The target is an ABM domain-containing protein from Dacrymycetaceae.

Target sequence: MSDPNDKRFVVLATLHVNPAKVEAFEKIFRPFVASNRQEPGSIKFDVIVTPDKSEWHMFEVYRDEEAFEAHCDTLHHTEFHRIARDEKDPLFTKPPRVRLDYKIMSGLQLS

Starting minibinder: SLTMKDIEELYSEILESGKKLLVDIKARSASEEEFRLRLRRVKAHYKFYKDWFSDEQKATLVKLINEVKAAYAELVQ

The predicted pose of the binder on its target:
Amino acid sequence: MSDPNDKRFVVLATLHVNPAKVEAFEKIFRPFVASNRQEPGSIKFDVIVTPDKSEWHMFEVYRDEEAFEAHCDTLHHTEFHRIARDEKDPLFTKPPRVRLDYKIMSGLQLS
Amino acid sequence: SLTMKDIEELYSEILESGKKLLVDIKARSASEEEFRLRLRRVKAHYKFYKDWFSDEQKATLVKLINEVKAAYAELVQ
Repeated sequence: MSDPNDKRFVVLATLHVNPAKVEAFEKIFRPFVASNRQEPGSIKFDVIVTPDKSEWHMFEVYRDEEAFEAHCDTLHHTEFHRIARDEKDPLFTKPPRVRLDYKIMSGLQLS
Repeated sequence: SLTMKDIEELYSEILESGKKLLVDIKARSASEEEFRLRLRRVKAHYKFYKDWFSDEQKATLVKLINEVKAAYAELVQ
């Protein structure tokens, strides 16, 4: 059900982690997720991962578009991506894949 | 491994999407709601990926986004 008053901004993101860098990635990713969850505009940040830990998928929900934009301007977002894209020792095998403009359908979510 | 070509492709996709949106707004080739959603997407992609781009690339995208915003504002007034 599409609610015209539902301003929530949904992001589906995929991080492509170099298998040799998984441990280094987790060291910065876990604090990054914790910091995201403390943002006043962050409603949900759920993470699932492939068994080999090479693909990390996020289901992110923000209060509105402004809350998402504020998230992107946080120091923890900027710092995480600066470290991950390090030209000399990148954590990723390709850029993050981000998909936007999804809707949450009433009655189809587990929690 | 992550390459400069990957980053250039990402930059080019956002840039071309914004340029086409500007043209389409000025031509009034779609609905105001379609333009609003496309502008929202271009802004959101820029915001997410800006830390991957050079200062020159960021400046170019910001200038374009401001032009699109202005064109959209004129359309809806």

All structures and outcomes here are computed, so anything said about binding is a prediction, not a measurement.

## Mutant 1

The swaps are L2I, D6Y and K43Y. Near the binder's N-terminus, L2 packs against target R85, P90, K94 and P95, and D6 against P95. On helix 2, K43 forms a salt bridge with target E65.

The mutant ranks worse than the start. I2 only grazes target T93, while Y6 rests on K94 and P95, and Y43 on E69. The new aromatic contacts probably cannot make up for leucine's lost packing.

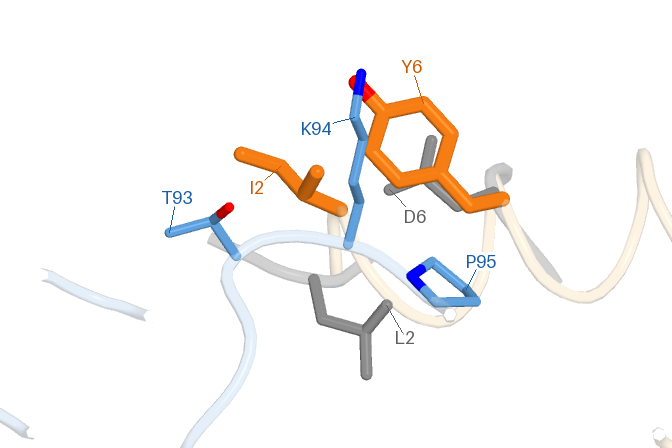
L2I and D6Y near target T93, K94 and P95, with the old binder overlaid on the new pose, old side chains gray, new ones orange and target residues blue. Each close-up shows one of several predicted models, with close polar atoms joined by dashes; only those that persist from model to model count as bonds in the text.

## Mutant 2

R40Q, F48Y and W52Y all fall on helix 2. R40 touches target F9 and E65 and pairs with D101. F48 sits among target F68, C72, H81, P96 and V98, while W52 hydrogen-bonds to H81 and covers R85, F92, P95 and P96.

It ranks better and becomes the current lead. Q40 hydrogen-bonds to target E65, Y48 reaches H77, and Y52 keeps the bond to H81. Tyrosines may suit this partly polar patch, though no single swap can take the credit.

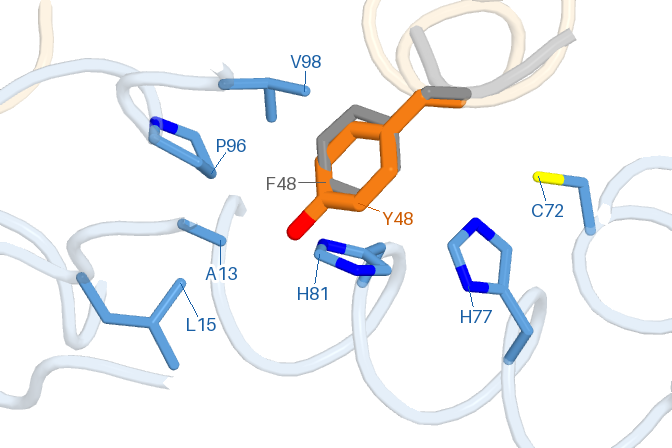
F48Y among target C72, H77, H81, P96 and V98.

## Mutant 3

This mutant combines L10A, K19E and A44G. On helix 1, L10 brushes target P95 and K19 has no lasting contact. On helix 2, A44 packs against target F9 and F68.

The result ranks far worse. A10 and E19 make no stable contacts, G44 just skims target F68 and L100, and binder L2 loses its backbone bonds to F92 and T93. The helix 1 swaps might disturb the binder's own fold, but the cause is unresolved.

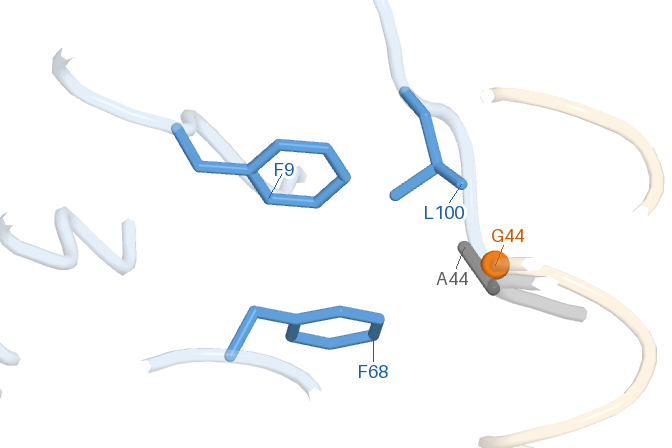
A44G beside target F9, F68 and L100.

## Mutant 4

Here A44G comes with Y49F. A44 still lies against target F9 and F68, and Y49 both packs on P96 and V98 and hydrogen-bonds to their backbone.

This pair ranks better, and both swaps enter the current lead. F49 keeps the packing without the hydrogen bonds, suggesting that the ring is what these nonpolar residues need. G44 again makes little contact, so it is unlikely to explain mutant 3 alone.

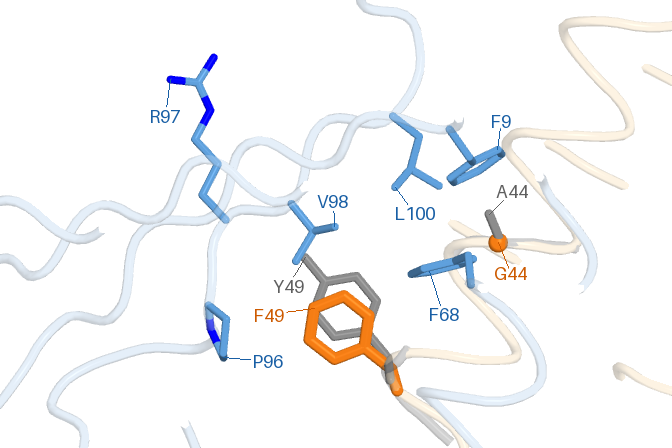
Y49F and A44G with target F9, F68, P96, V98 and L100.

## Mutant 5

Next come L2I, R41Q and F49A. L2 nestles into the target's P90–P95 loop, R41 forms a salt bridge with target D101, and F49 covers P96 and V98.

The ranking is far worse. I2 loses the backbone bonds, Q41 trades the salt bridge for hydrogen bonds to the target backbone, and A49 loses contact. Weakening two hydrophobic anchors at once is a likely cause.

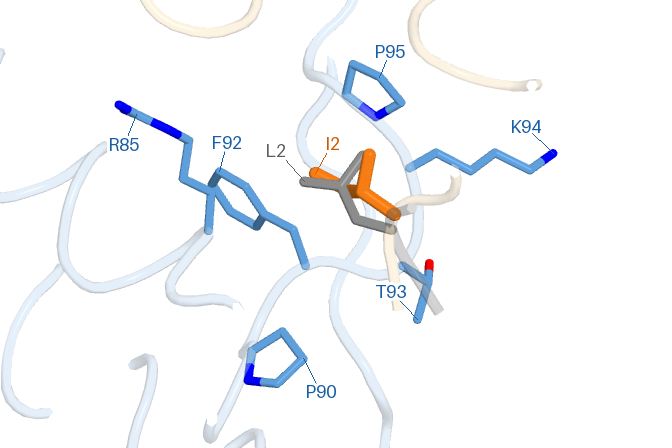
L2I near target R85, P90 and F92 through P95.

## Mutant 6

The swaps are Y48K, D51G and Q77S. Y48 fills the pocket around target F68, H77, H81 and V98, D51 hydrogen-bonds to target T78, and the binder's terminal Q77 has no regular partner.

This mutant ranks far worse, and its placement is too uncertain to read contacts from. Putting a charged, flexible lysine where a ring fitted is the main suspect.

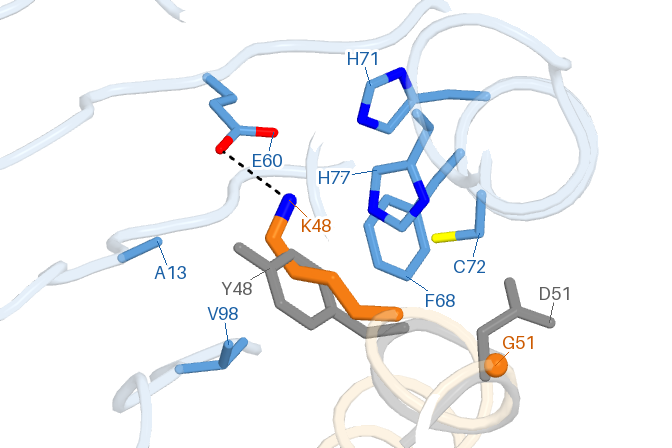
Y48K and D51G with target E60, F68, C72, H77 and V98.

## Mutant 7

G44A is paired with Y52L. G44 lightly touches target F68 and L100, while Y52 hydrogen-bonds to H81 and packs against H81, R85 and P96.

Together they rank far worse. A44 packs on target F9, F68 and L100, but L52 retains only R85, and binder L2 loses its backbone bonds. Leucine offers neither a flat ring nor a hydrogen-bonding group, which probably accounts for the drop.

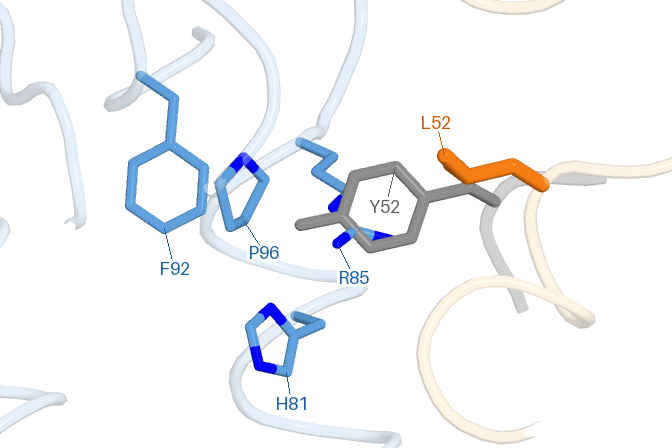
Y52L near target H81, R85, F92 and P96.

## Mutant 8

This one carries S1T, L2I and Y52H. S1 skims the target loop that holds L2, and Y52 spans target H81, R85 and P96.

It ranks far worse than the current lead. T1 gains a backbone bond to target F92, but I2 keeps only P95, and H52 bonds to R85 while losing H81 and P96. Histidine may be too short, and isoleucine's branch near the backbone seems to fit the loop poorly.

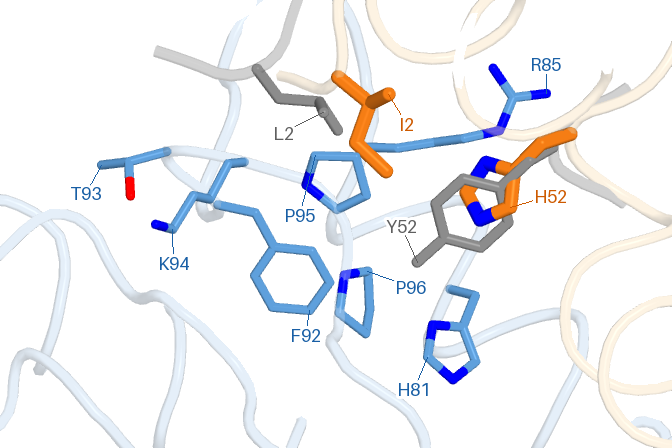
L2I and Y52H with target H81, R85 and F92 through P96.

## Mutant 9

The swaps are L2A, Q40K and F49S. L2 grips the target's P90–P95 loop, Q40 lies on target F9 and E65, and F49 on P96 and V98.

A far worse ranking follows. A2 and S49 lose their hold, and K40 touches only target F9. The small side chains presumably leave nonpolar target surface uncovered.

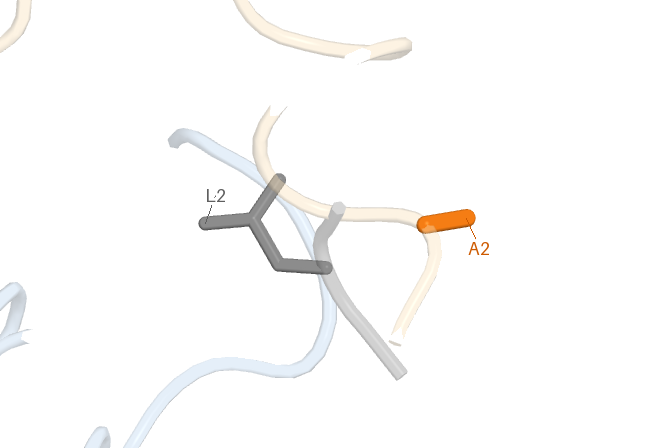
L2A, with the old binder overlaid on the new pose and no target residue near enough to draw.

## Mutant 10

L37T and K47I both lie on helix 2. L37 grazes target D101, while K47 packs along target E69 and C72 and forms a salt bridge with D73.

The ranking is about the same, so the current lead stays. T37 rests on target D101, and I47 keeps the packing without the charge pair. That exposed salt bridge may contribute little.

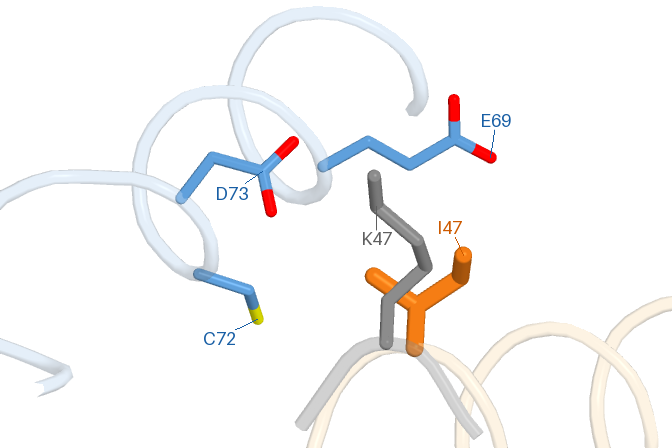
K47I beside target E69, C72 and D73.

## Mutant 11

This mutant brings L2K, I7Q and L10Y. L2 is tucked against the target loop, I7 has no lasting target contact, and L10 brushes target P95.

It ranks far worse. K2 leaves the loop, while Q7 only skims target P95, and Y10 P96 and V98. Lysine's charge probably suits L2's site badly, with target R85 and K94 close by.

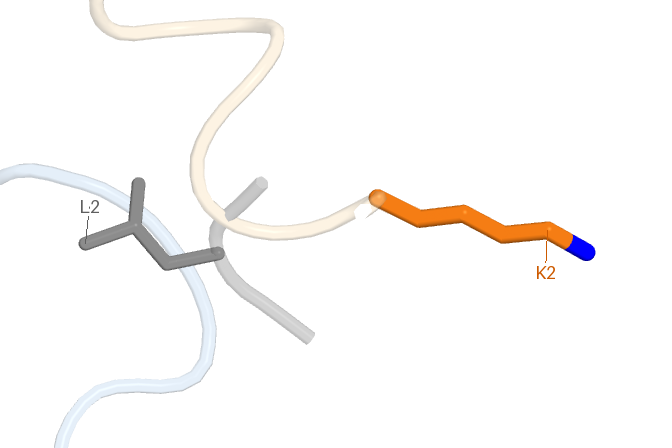
L2K, with the old binder overlaid on the new pose and no target residue near enough to draw.

## Mutant 12

The swaps are S1A, L2G and Y52S. S1 and L2 meet the target loop around F92 and T93, and Y52 meets target H81, R85 and P96.

The outcome is a far worse ranking. A1 and G2 lose contact, and S52 scarcely reaches target R85. Serine has a hydroxyl, but apparently needs tyrosine's ring to deliver it.

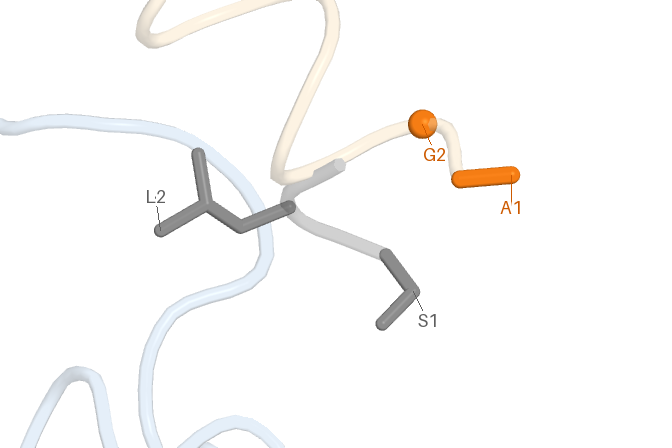
L2G and S1A, with the old binder overlaid on the new pose and no target residue near enough to draw.

## Mutant 13

K5A, D51G and L61M alter one residue in each helix. Of these, only D51 has a steady target contact, its hydrogen bond to T78.

The mutant ranks better and takes over as the current lead. None of the new residues holds on to the target, so the contacts do not explain the gain. The T78 bond appears dispensable, which points further to Y48K in mutant 6.

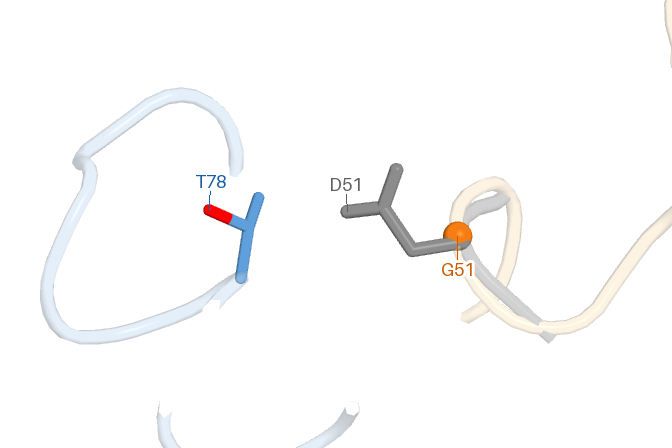
D51G beside target T78.

## Mutant 14

M4A, L10V and V23A all fall on helix 1. M4 packs against target E87, L10 brushes P95, and V23 has no regular target partner.

The ranking hardly moves, and the swaps are not kept. A4 loses target E87, V10 packs on P95, and A23 stays clear. These peripheral contacts probably matter little.

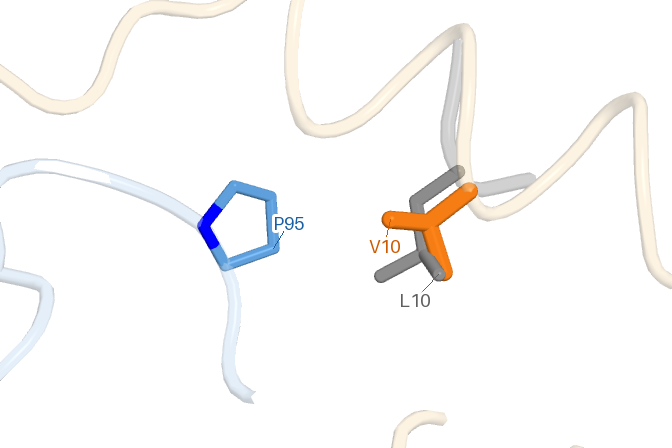
L10V beside target P95.

## Mutant 15

The swaps are L37E and V68A. L37 grazes target D101, and binder V68, on helix 3, makes no stable target contact.

This ranks level with the current lead, which stays. Neither new residue engages the target, though binder Q40 regains a hydrogen bond to E65. Position 37 seems tolerant, likely because it lies at the rim.

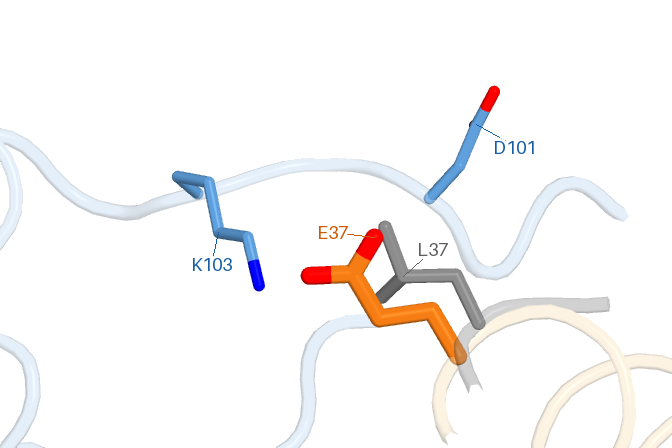
L37E near target D101 and K103.

## Mutant 16

M4A is combined with L64I. M4 touches target E87, while L64, on helix 3, has no lasting target contact.

The ranking is essentially unchanged, and neither swap is kept. A4 and I64 both stay clear of the target, again suggesting that the E87 contact is optional.

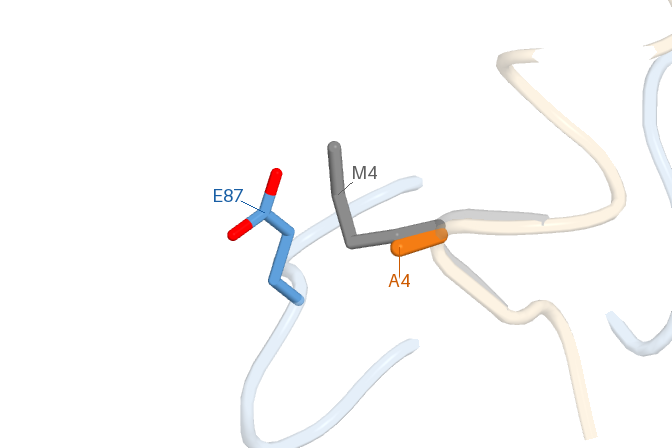
M4A near target E87.

## Mutant 17

This mutant has M4Y, F49L and Y52A. M4 rests on target E87, F49 on P96 and V98, and Y52 on H81, R85 and P96.

It ranks far worse. Y4 only skims target E87, and L49 keeps both partners, but A52 retains just R85. As with leucine, histidine and serine at position 52, losing the H81 bond and P96 packing is a likely cause.

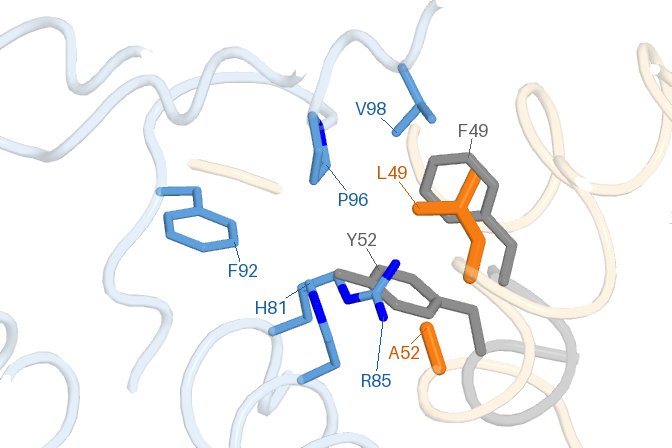
Y52A and F49L with target H81, R85, F92, P96 and V98.

## Mutant 18

The swaps are M4A, E8Q and L10V. M4 touches target E87, E8 has no regular target partner, and L10 brushes P95.

It ranks about the same and is not kept. A4 and Q8 make no stable contact, and V10 packs on target P95, so the main anchors are probably undisturbed.

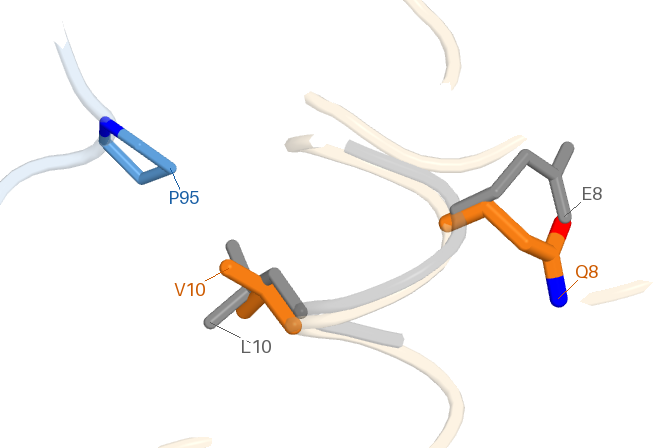
L10V and E8Q with target P95.

## What the target wants

The best design is mutant 13, which carries K5A, R40Q, A44G, F48Y, Y49F, D51G, W52Y and L61M. It ranks far better than the start, with a confidently predicted interface.

Final sequence: SLTMADIEELYSEILESGKKLLVDIKARSASEEEFRLRLQRVKGHYKYFKGYFSDEQKATMVKLINEVKAAYAELVQ

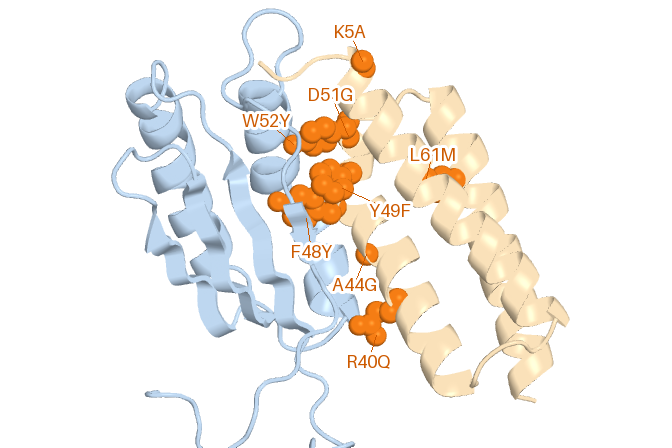
The final complex, with the target pale blue, the binder pale orange and side chains that differ from the start as orange spheres.

The predictions favor an interface carried by binder positions 2, 48, 49 and 52, although every swap was tested alongside others. Leucine at 2 packs into the target's P90–P95 loop while its backbone bonds to F92 and T93. Position 48 suits an aromatic ring, tyrosine in the best design, among target F68, C72, H77, H81 and V98. Position 49 wants a large hydrophobic group such as phenylalanine over P96 and V98, with no need for a hydroxyl. Position 52 favors a large ring that hydrogen-bonds to H81 and packs on R85 and P96, as tyrosine does.

Around this core, binder R41, K43 and K50 pair with target D101, E65 and D73, and positions 4, 37, 47 and 51 appear more forgiving. The predictions argue against isoleucine, lysine or tiny residues at 2, lysine at 48, small side chains at 49, and anything smaller than tyrosine at 52.